Mutations of a nanobody against a DUF2845 domain-containing protein

The target was a DUF2845 domain-containing protein from Alteromonadaceae.

Target sequence: MRFFGFLLFFISISALATDTTRVRNVKCKGGWVTEGTSKLEVISYCGQPKFSDITSGANMVKNEDLLFVIKRKDYIISFSGGKVTHIGMIK

Starting nanobody sequence: EVQLQASGGGLVQPGGSLRLSCAASGISISSYFMSWYRQAPGKQREVVATILTNGETLYQDSVEGRFTISRDMAKNTVYLQMNSLKPEDTAVYFCNAINFAGGYTNYWGQGTQVTVSS

Predicted complex (target, then binder):
């Protein structure tokens, strides 16, 4: 029973990752988020991330992808070293 | 009526420590993002530390490792322990409460002056 499971799991994960449109900024209720905005500012402007825990593995160089709901749209906001590097609107 | 009463500021030498307190009334701090902001003369107000409703803490890079935000639910009070203070930490410090439910509710306390001078 253990031998076949790993093949099925590869396919399901890759289908979820691809459907965003990059934007230069997004306005949250507390303020604007752009590249270079700190994670602390993003949280203060936009609130807690939805489902809280999209994290990039424990040993990575502080790269994070967090999911936010902003004006009823889903955004993936990517951080490196605690600063925004990419904002993707999910279609 | 919501009130956020900040206290604990003062004059301290570089390398010193201060503990700020923010006693809240009219809200339960457990339901709010509780933050400390600071404003130095001629500068924009900036967020320094935040404690989320789930207890997670976030810090501005310039204070991480030196400042610690915490809360006491029983006293409805938020704290900022400030260690290894530097002249650039000189500012008025403000307590802030934010709730995202139903809209964006944003309460501010009165400031408390922190001065770090040799």
């Amino acid at each position: 029973m253990r031998f076949f499971g790993f093949l099925l799991f590869f396919i399901s994960i890759s289908a979820l990752a691809t459907d965003t449109t990059r934007v230069r900024n997004v306005k949250c209720k507390g303020g604007w988020v752009t590249e270079g905005t700190s994670k602390l500012e993003v949280i203060s402007y936009c609130g807690q991330p939805k489902f809280s825990d999209i994290t990039s593995g424990a040993n990575m160089v502080k790269n994070e992808d967090l999911l936010f709901v902003i004006k009823r749209k889903d955004y993936i906001i990517s951080f490196s070293g605690g600063k925004v590097t990419h904002i993707g609107m999910i279609k | 009526e919501v009130q956020l009463q900040a206290s604990g500021g003062g004059l301290v030498q570089p390398g010193g420590s201060l503990r700020l307190s923010c006693a809240a009334s009219g809200i339960s701090i457990s339901s709010y993002f509780m933050s400390w902001y600071r404003q130095a003369p001629g500068k924009q107000r900036e967020v320094v530390a935040t404690i989320l409703t789930n207890g997670e803490t976030l810090y501005q890079d310039s204070v991480e490792g030196r400042f610690t935000i915490s809360r006491d639910m029983a006293k409805n009070t938020v704290y900022l322990q400030m260690n290894s203070l530097k002249p650039e930490d000189t500012a008025v410090y403000f307590c802030n409460a934010i709730n995202f439910a139903g809209g964006y509710t944003n309460y501010w306390g009165q400031g408390t002056q922190v001065t770090v001078s040799s």

All structures and effects on binding described here were computed by a prediction model, not measured in a laboratory.

The first variant made two changes to the binder, F33V in CDR1 and Y59H in CDR2 (numbered sequentially, not by an antibody scheme). F33 had rested on target I43, G47 and Q48, where a helix runs into a loop, while Y59 only grazed target L40. The predicted outcome was a large decline in binding. No reliable bound structure emerged. Valine probably could not cover the surface that the phenyl ring had, although Y59H may have contributed. The starting design remained the baseline.

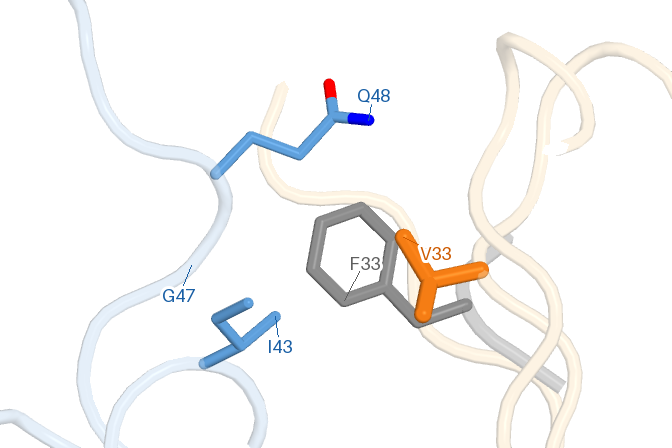
F33V beside target I43, G47 and Q48, with the old side chain in gray, the new one in orange and target residues in blue. Throughout, dashed lines are the polar contacts of just the one model drawn; the text counts only contacts that most of the models share.

N54Y replaced a small CDR2 amide that had brushed target Q48. All told, the variant was predicted to bind more weakly. The model could not place it with confidence. A bulky ring may have been hard to accommodate beside this polar loop residue, but so light an original contact offered little explanation.

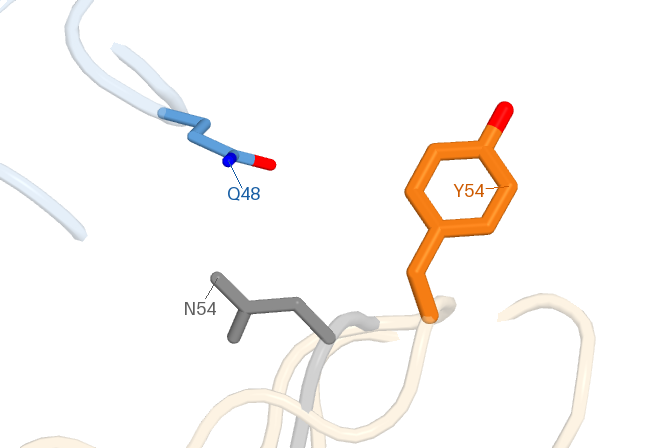
N54Y beside target Q48.

F100Y added a hydroxyl to a CDR3 ring that lay against target Y45, C46 and G47. With this mutation, contact with the target was expected to weaken greatly. The variant had no dependable docking position. Since the hydroxyl was the only difference, the ring probably sat in a snug spot with no room or hydrogen-bond partner for a polar tip.

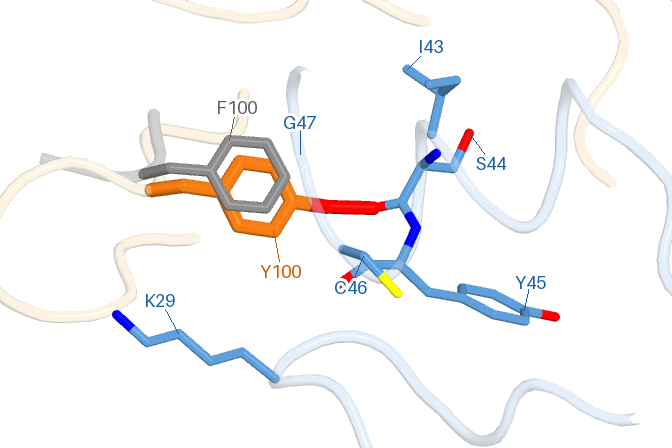
F100Y with target K29 and I43 through G47.

L58W changed a CDR2 leucine that nestled against L40 and I43 on the target helix. The modelled result was a steep decline in binding. No convincing complex formed. Tryptophan is also hydrophobic, so the likely problem was shape: its broad, rigid rings may not have fitted where leucine met two aliphatic side chains.

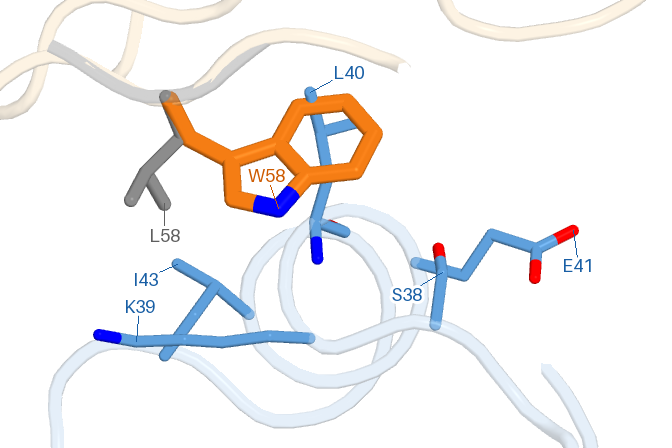
L58W, laid onto the earlier design's pose, with target S38, K39, L40, E41 and I43.

G103H and Y104W were made together in CDR3. G103 had skimmed target K29, and Y104 had leaned on K29 and G30 while hydrogen-bonding to the backbone of S44. This variant was predicted to bind far more weakly. Its position on the target was uncertain. Tryptophan lacks the tyrosine hydroxyl, and replacing glycine restricts a loop's backbone, so either mutation could have been responsible.

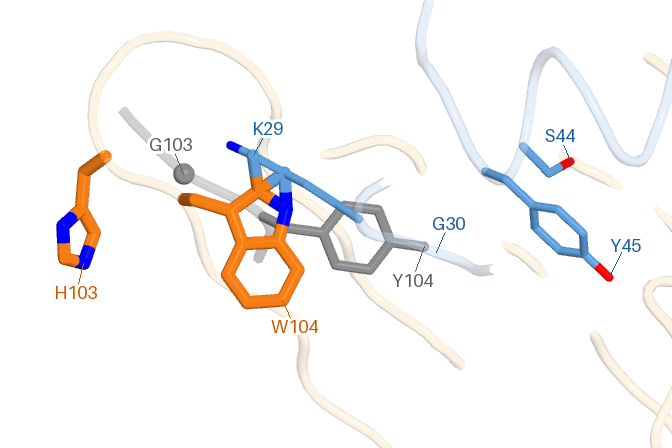
Y104W and G103H with target K29, G30, S44 and Y45.

Another pair combined T50A in CDR2 with Y104R. T50 had made only light contact with target L40 and S44, and Y104 still held its contacts with K29, G30 and S44. The pair was expected to weaken binding. The model found no trustworthy arrangement. Arginine may have been repelled by target K29, while alanine removed a hydroxyl near S44, and the two effects could not be separated.

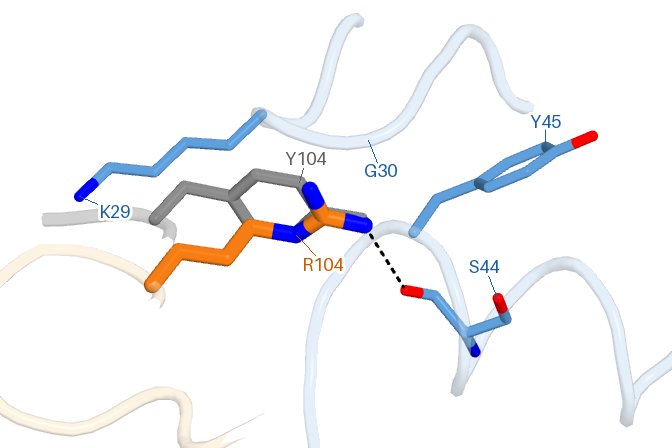
Y104R with target K29, G30, S44 and Y45.

The binder next received S28T in CDR1 and N99D in CDR3, neither at a residue in steady contact with the target. The predicted outcome was an improvement, and this variant became the baseline. T28 stayed clear of the target, but the backbone of D99 hydrogen-bonded to target K29. Elsewhere, binder Y37 settled against Y45, T50 hydrogen-bonded to S44, and I98 met K29, while L58 lost L40 and Y104 stopped resting on K29 and G30. These scattered changes suggested a small shift in how the nanobody sat, though neither mutation could be credited alone.

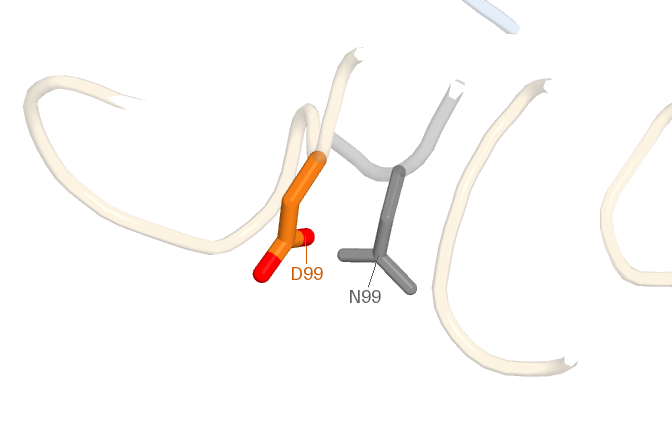
N99D, with no target residue close enough to be drawn.

Y59L in CDR2 and T105E in CDR3 altered residues that grazed target L40 and K29, respectively. Overall, the variant was predicted to bind more strongly, and both mutations joined the baseline. The new side chains touched those same residues just as lightly. Binder L58 regained L40, and Y104 returned to K29, adding a backbone hydrogen bond. Meanwhile, D99 and G103 lost backbone hydrogen bonds to K29, and F100 lost a contact it had acquired with that lysine. A glutamate near K29 may have helped electrostatically, or the leucine may have let neighboring L58 settle, but the contacts did not decide between them.

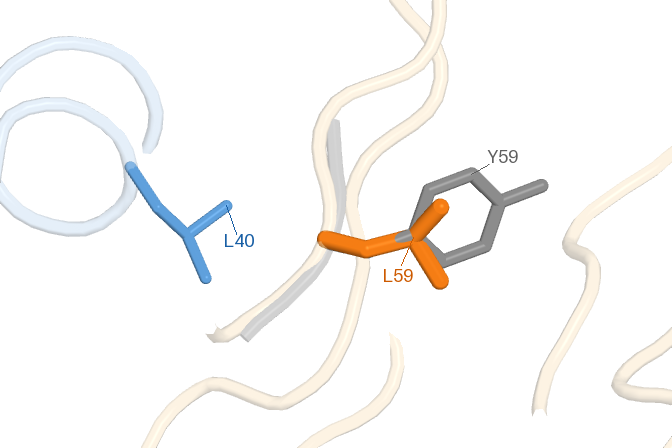
Y59L beside target L40.

F33T and T50D changed the ring lying on target I43, G47 and Q48 and the threonine hydrogen-bonded to S44. With both applied, modelled binding weakened sharply. T33 made no steady contact, whereas D50 kept the hydrogen bond and also pressed against S44. Loss of the ring's coverage was the likelier cause, consistent with the variant containing F33V, although placing a charge against the helix could also have been costly.

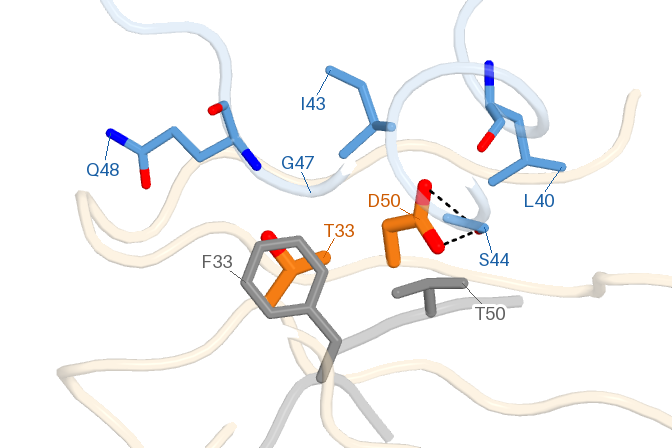
T50D and F33T with target L40, I43, S44, G47 and Q48.

L58Y and F100Y put tyrosines in place of the leucine on target L40 and I43 and the phenylalanine on Y45, C46 and G47. The computed outcome was a large decline in binding. The complex could not be modelled with confidence. F100Y had been damaging by itself, so this variant said little about L58Y, beyond being compatible with the earlier difficulty with a ring at that position.

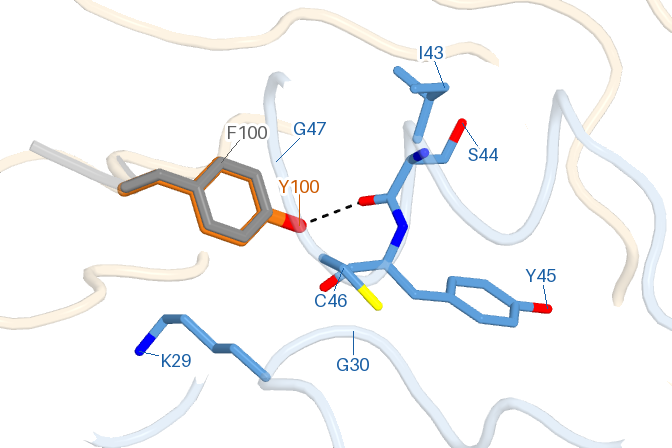
F100Y, from the variant with L58Y, with target K29, G30 and I43 through G47.

F100Y was also paired with L59F, which restored a ring where binder L59 brushed target L40. This variant was predicted to bind much more weakly. Again, no reliable placement emerged. The extra hydroxyl near target Y45, C46 and G47 was probably sufficient explanation, leaving the effect of L59F unknown.

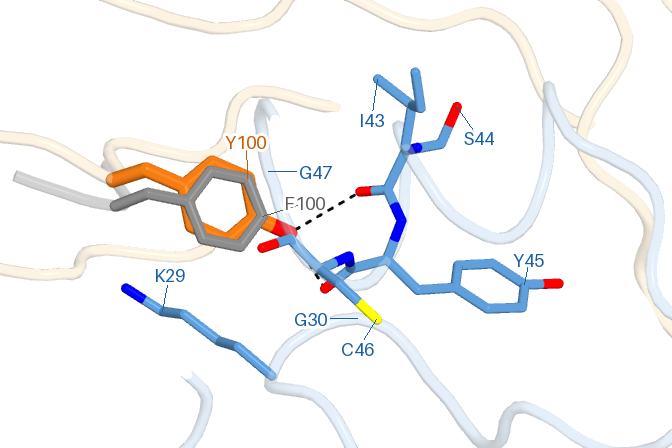
F100Y, from the variant with L59F, with target K29, G30 and I43 through G47.

N54H and L59E changed two CDR2 residues at the fringe of the interface, near target Q48 and L40, respectively. Their combination was expected to weaken binding. Both new residues kept the same faint contacts, which therefore did not explain the result. Glutamate may have been ill suited to the neighborhood of L40, or histidine may have shared the difficulty of tyrosine at position 54.

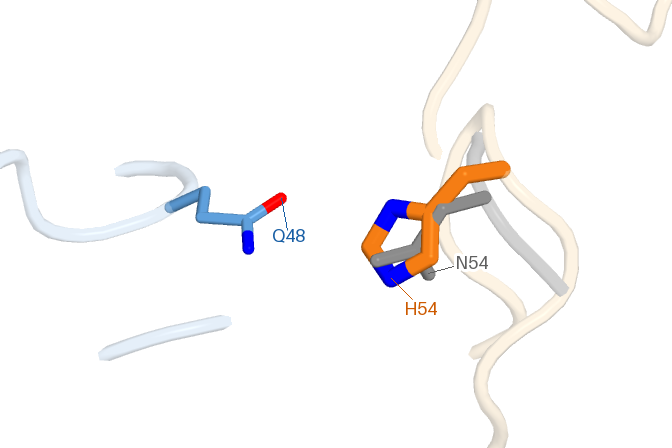
N54H beside target Q48.

A further variant introduced S35Y in CDR1 and E56L in CDR2, where the old residues had lightly touched target S44 and Q48, respectively. The prediction was a severe decline in binding. No credible bound structure was obtained. Tyrosine may have crowded the helix, while leucine put a nonpolar group beside a polar glutamine, and this pair alone could not distinguish the two.

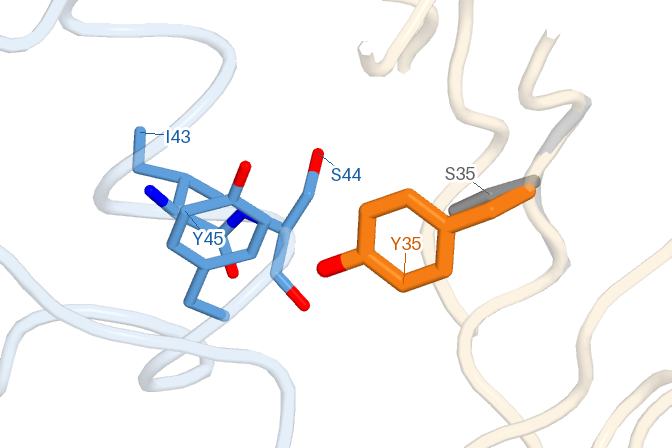
S35Y, laid onto the earlier design's pose, with target I43, S44 and Y45.

G102E added an acidic side chain at a CDR3 position with no steady target contact. The variant was predicted to bind more strongly and became the baseline. E102 made no steady contact either, but binder F100 regained target K29 as binder N106 lost it. The gain was presumably indirect, either from a less flexible loop or from longer-range attraction to positive residues such as K29.

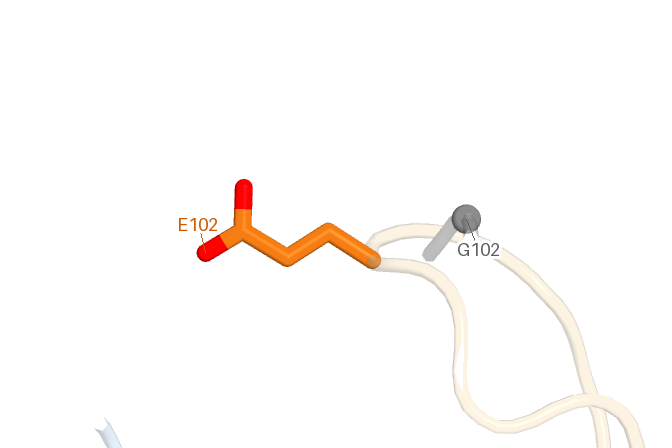
G102E, with no target residue close enough to be drawn.

S35Y was then applied alone, replacing the serine that skimmed target S44. Contact with the target was expected to weaken drastically. The model again failed to dock the binder convincingly. S35Y could thus account for the earlier decline without E56L. The serine's faint contact probably concealed a tight space that could not take a ring.

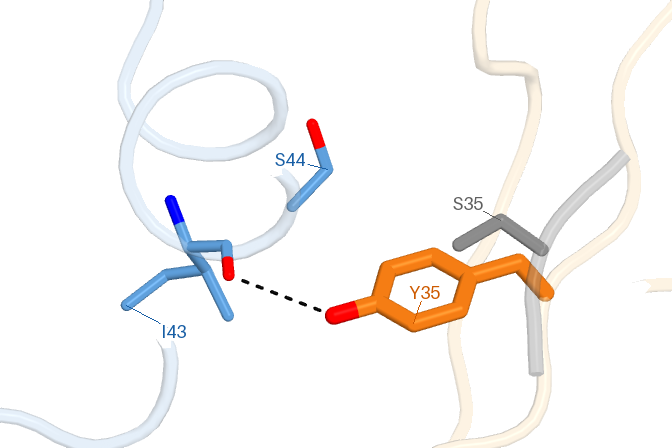
S35Y with target I43 and S44.

L59M and F100D changed the leucine grazing target L40 and the ring that now touched K29, Y45, C46 and G47. The predicted outcome was a large decline in binding. The variant had no well-defined position on the target. Aspartate most likely sacrificed the ring's broad contact and put a charge in a site that had disfavored even a hydroxyl, though L59M was not tested separately.

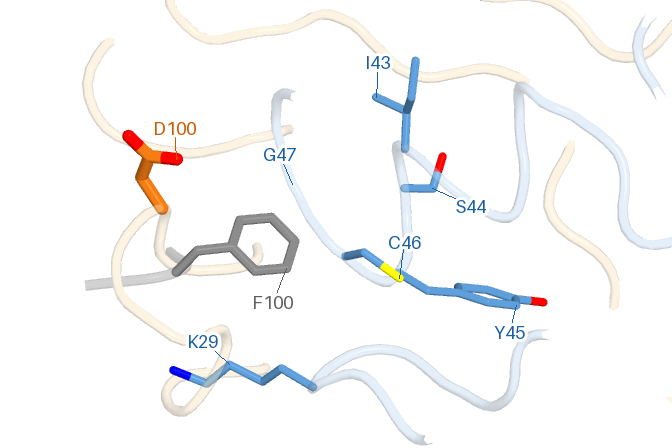
F100D, laid onto the earlier design's pose, with target K29 and I43 through G47.

The best design carried S28T, Y59L, N99D, G102E and T105E. It was predicted to bind far better than the starting nanobody, with moderate confidence in the modelled interface.

Final sequence: EVQLQASGGGLVQPGGSLRLSCAASGITISSYFMSWYRQAPGKQREVVATILTNGETLLQDSVEGRFTISRDMAKNTVYLQMNSLKPEDTAVYFCNAIDFAEGYENYWGQGTQVTVSS

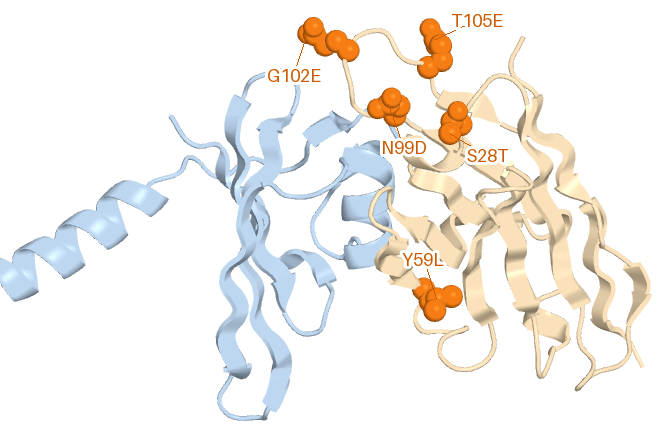
The final complex, with the target in pale blue, the binder in pale orange and side chains that differ from the start as orange spheres.

The predictions favored a binder that covered the target helix from L40 to C46, and the loop just beyond, with closely fitting hydrophobic side chains. Binder F100 lay on K29, Y45, C46 and G47, F33 on I43, G47 and Q48, and L58 on L40 and I43. Phenylalanine at 100 and leucine at 58 were supported by single mutations, and phenylalanine at 33 only by pairs. Around them, binder Y37 met Y45, V47 met L40 and E41, and L52 met I43, though none was varied. Near target S44, the favored arrangement was a small residue at 35 and a hydrogen-bonding threonine at 50. Target K29 was held by I98 and by backbone hydrogen bonds from D99 and Y104.

The predicted gains all came from outside the main hydrophobic contacts, and each included a new acidic residue in CDR3, at 99, 102 or 105. Only G102E was isolated, and no salt bridge appeared, so a benefit from charge remained an inference. The predictions argued against a polar group at 100 and bulky rings at 35, 54 or 58, and less firmly against shrinking F33 or replacing Y104.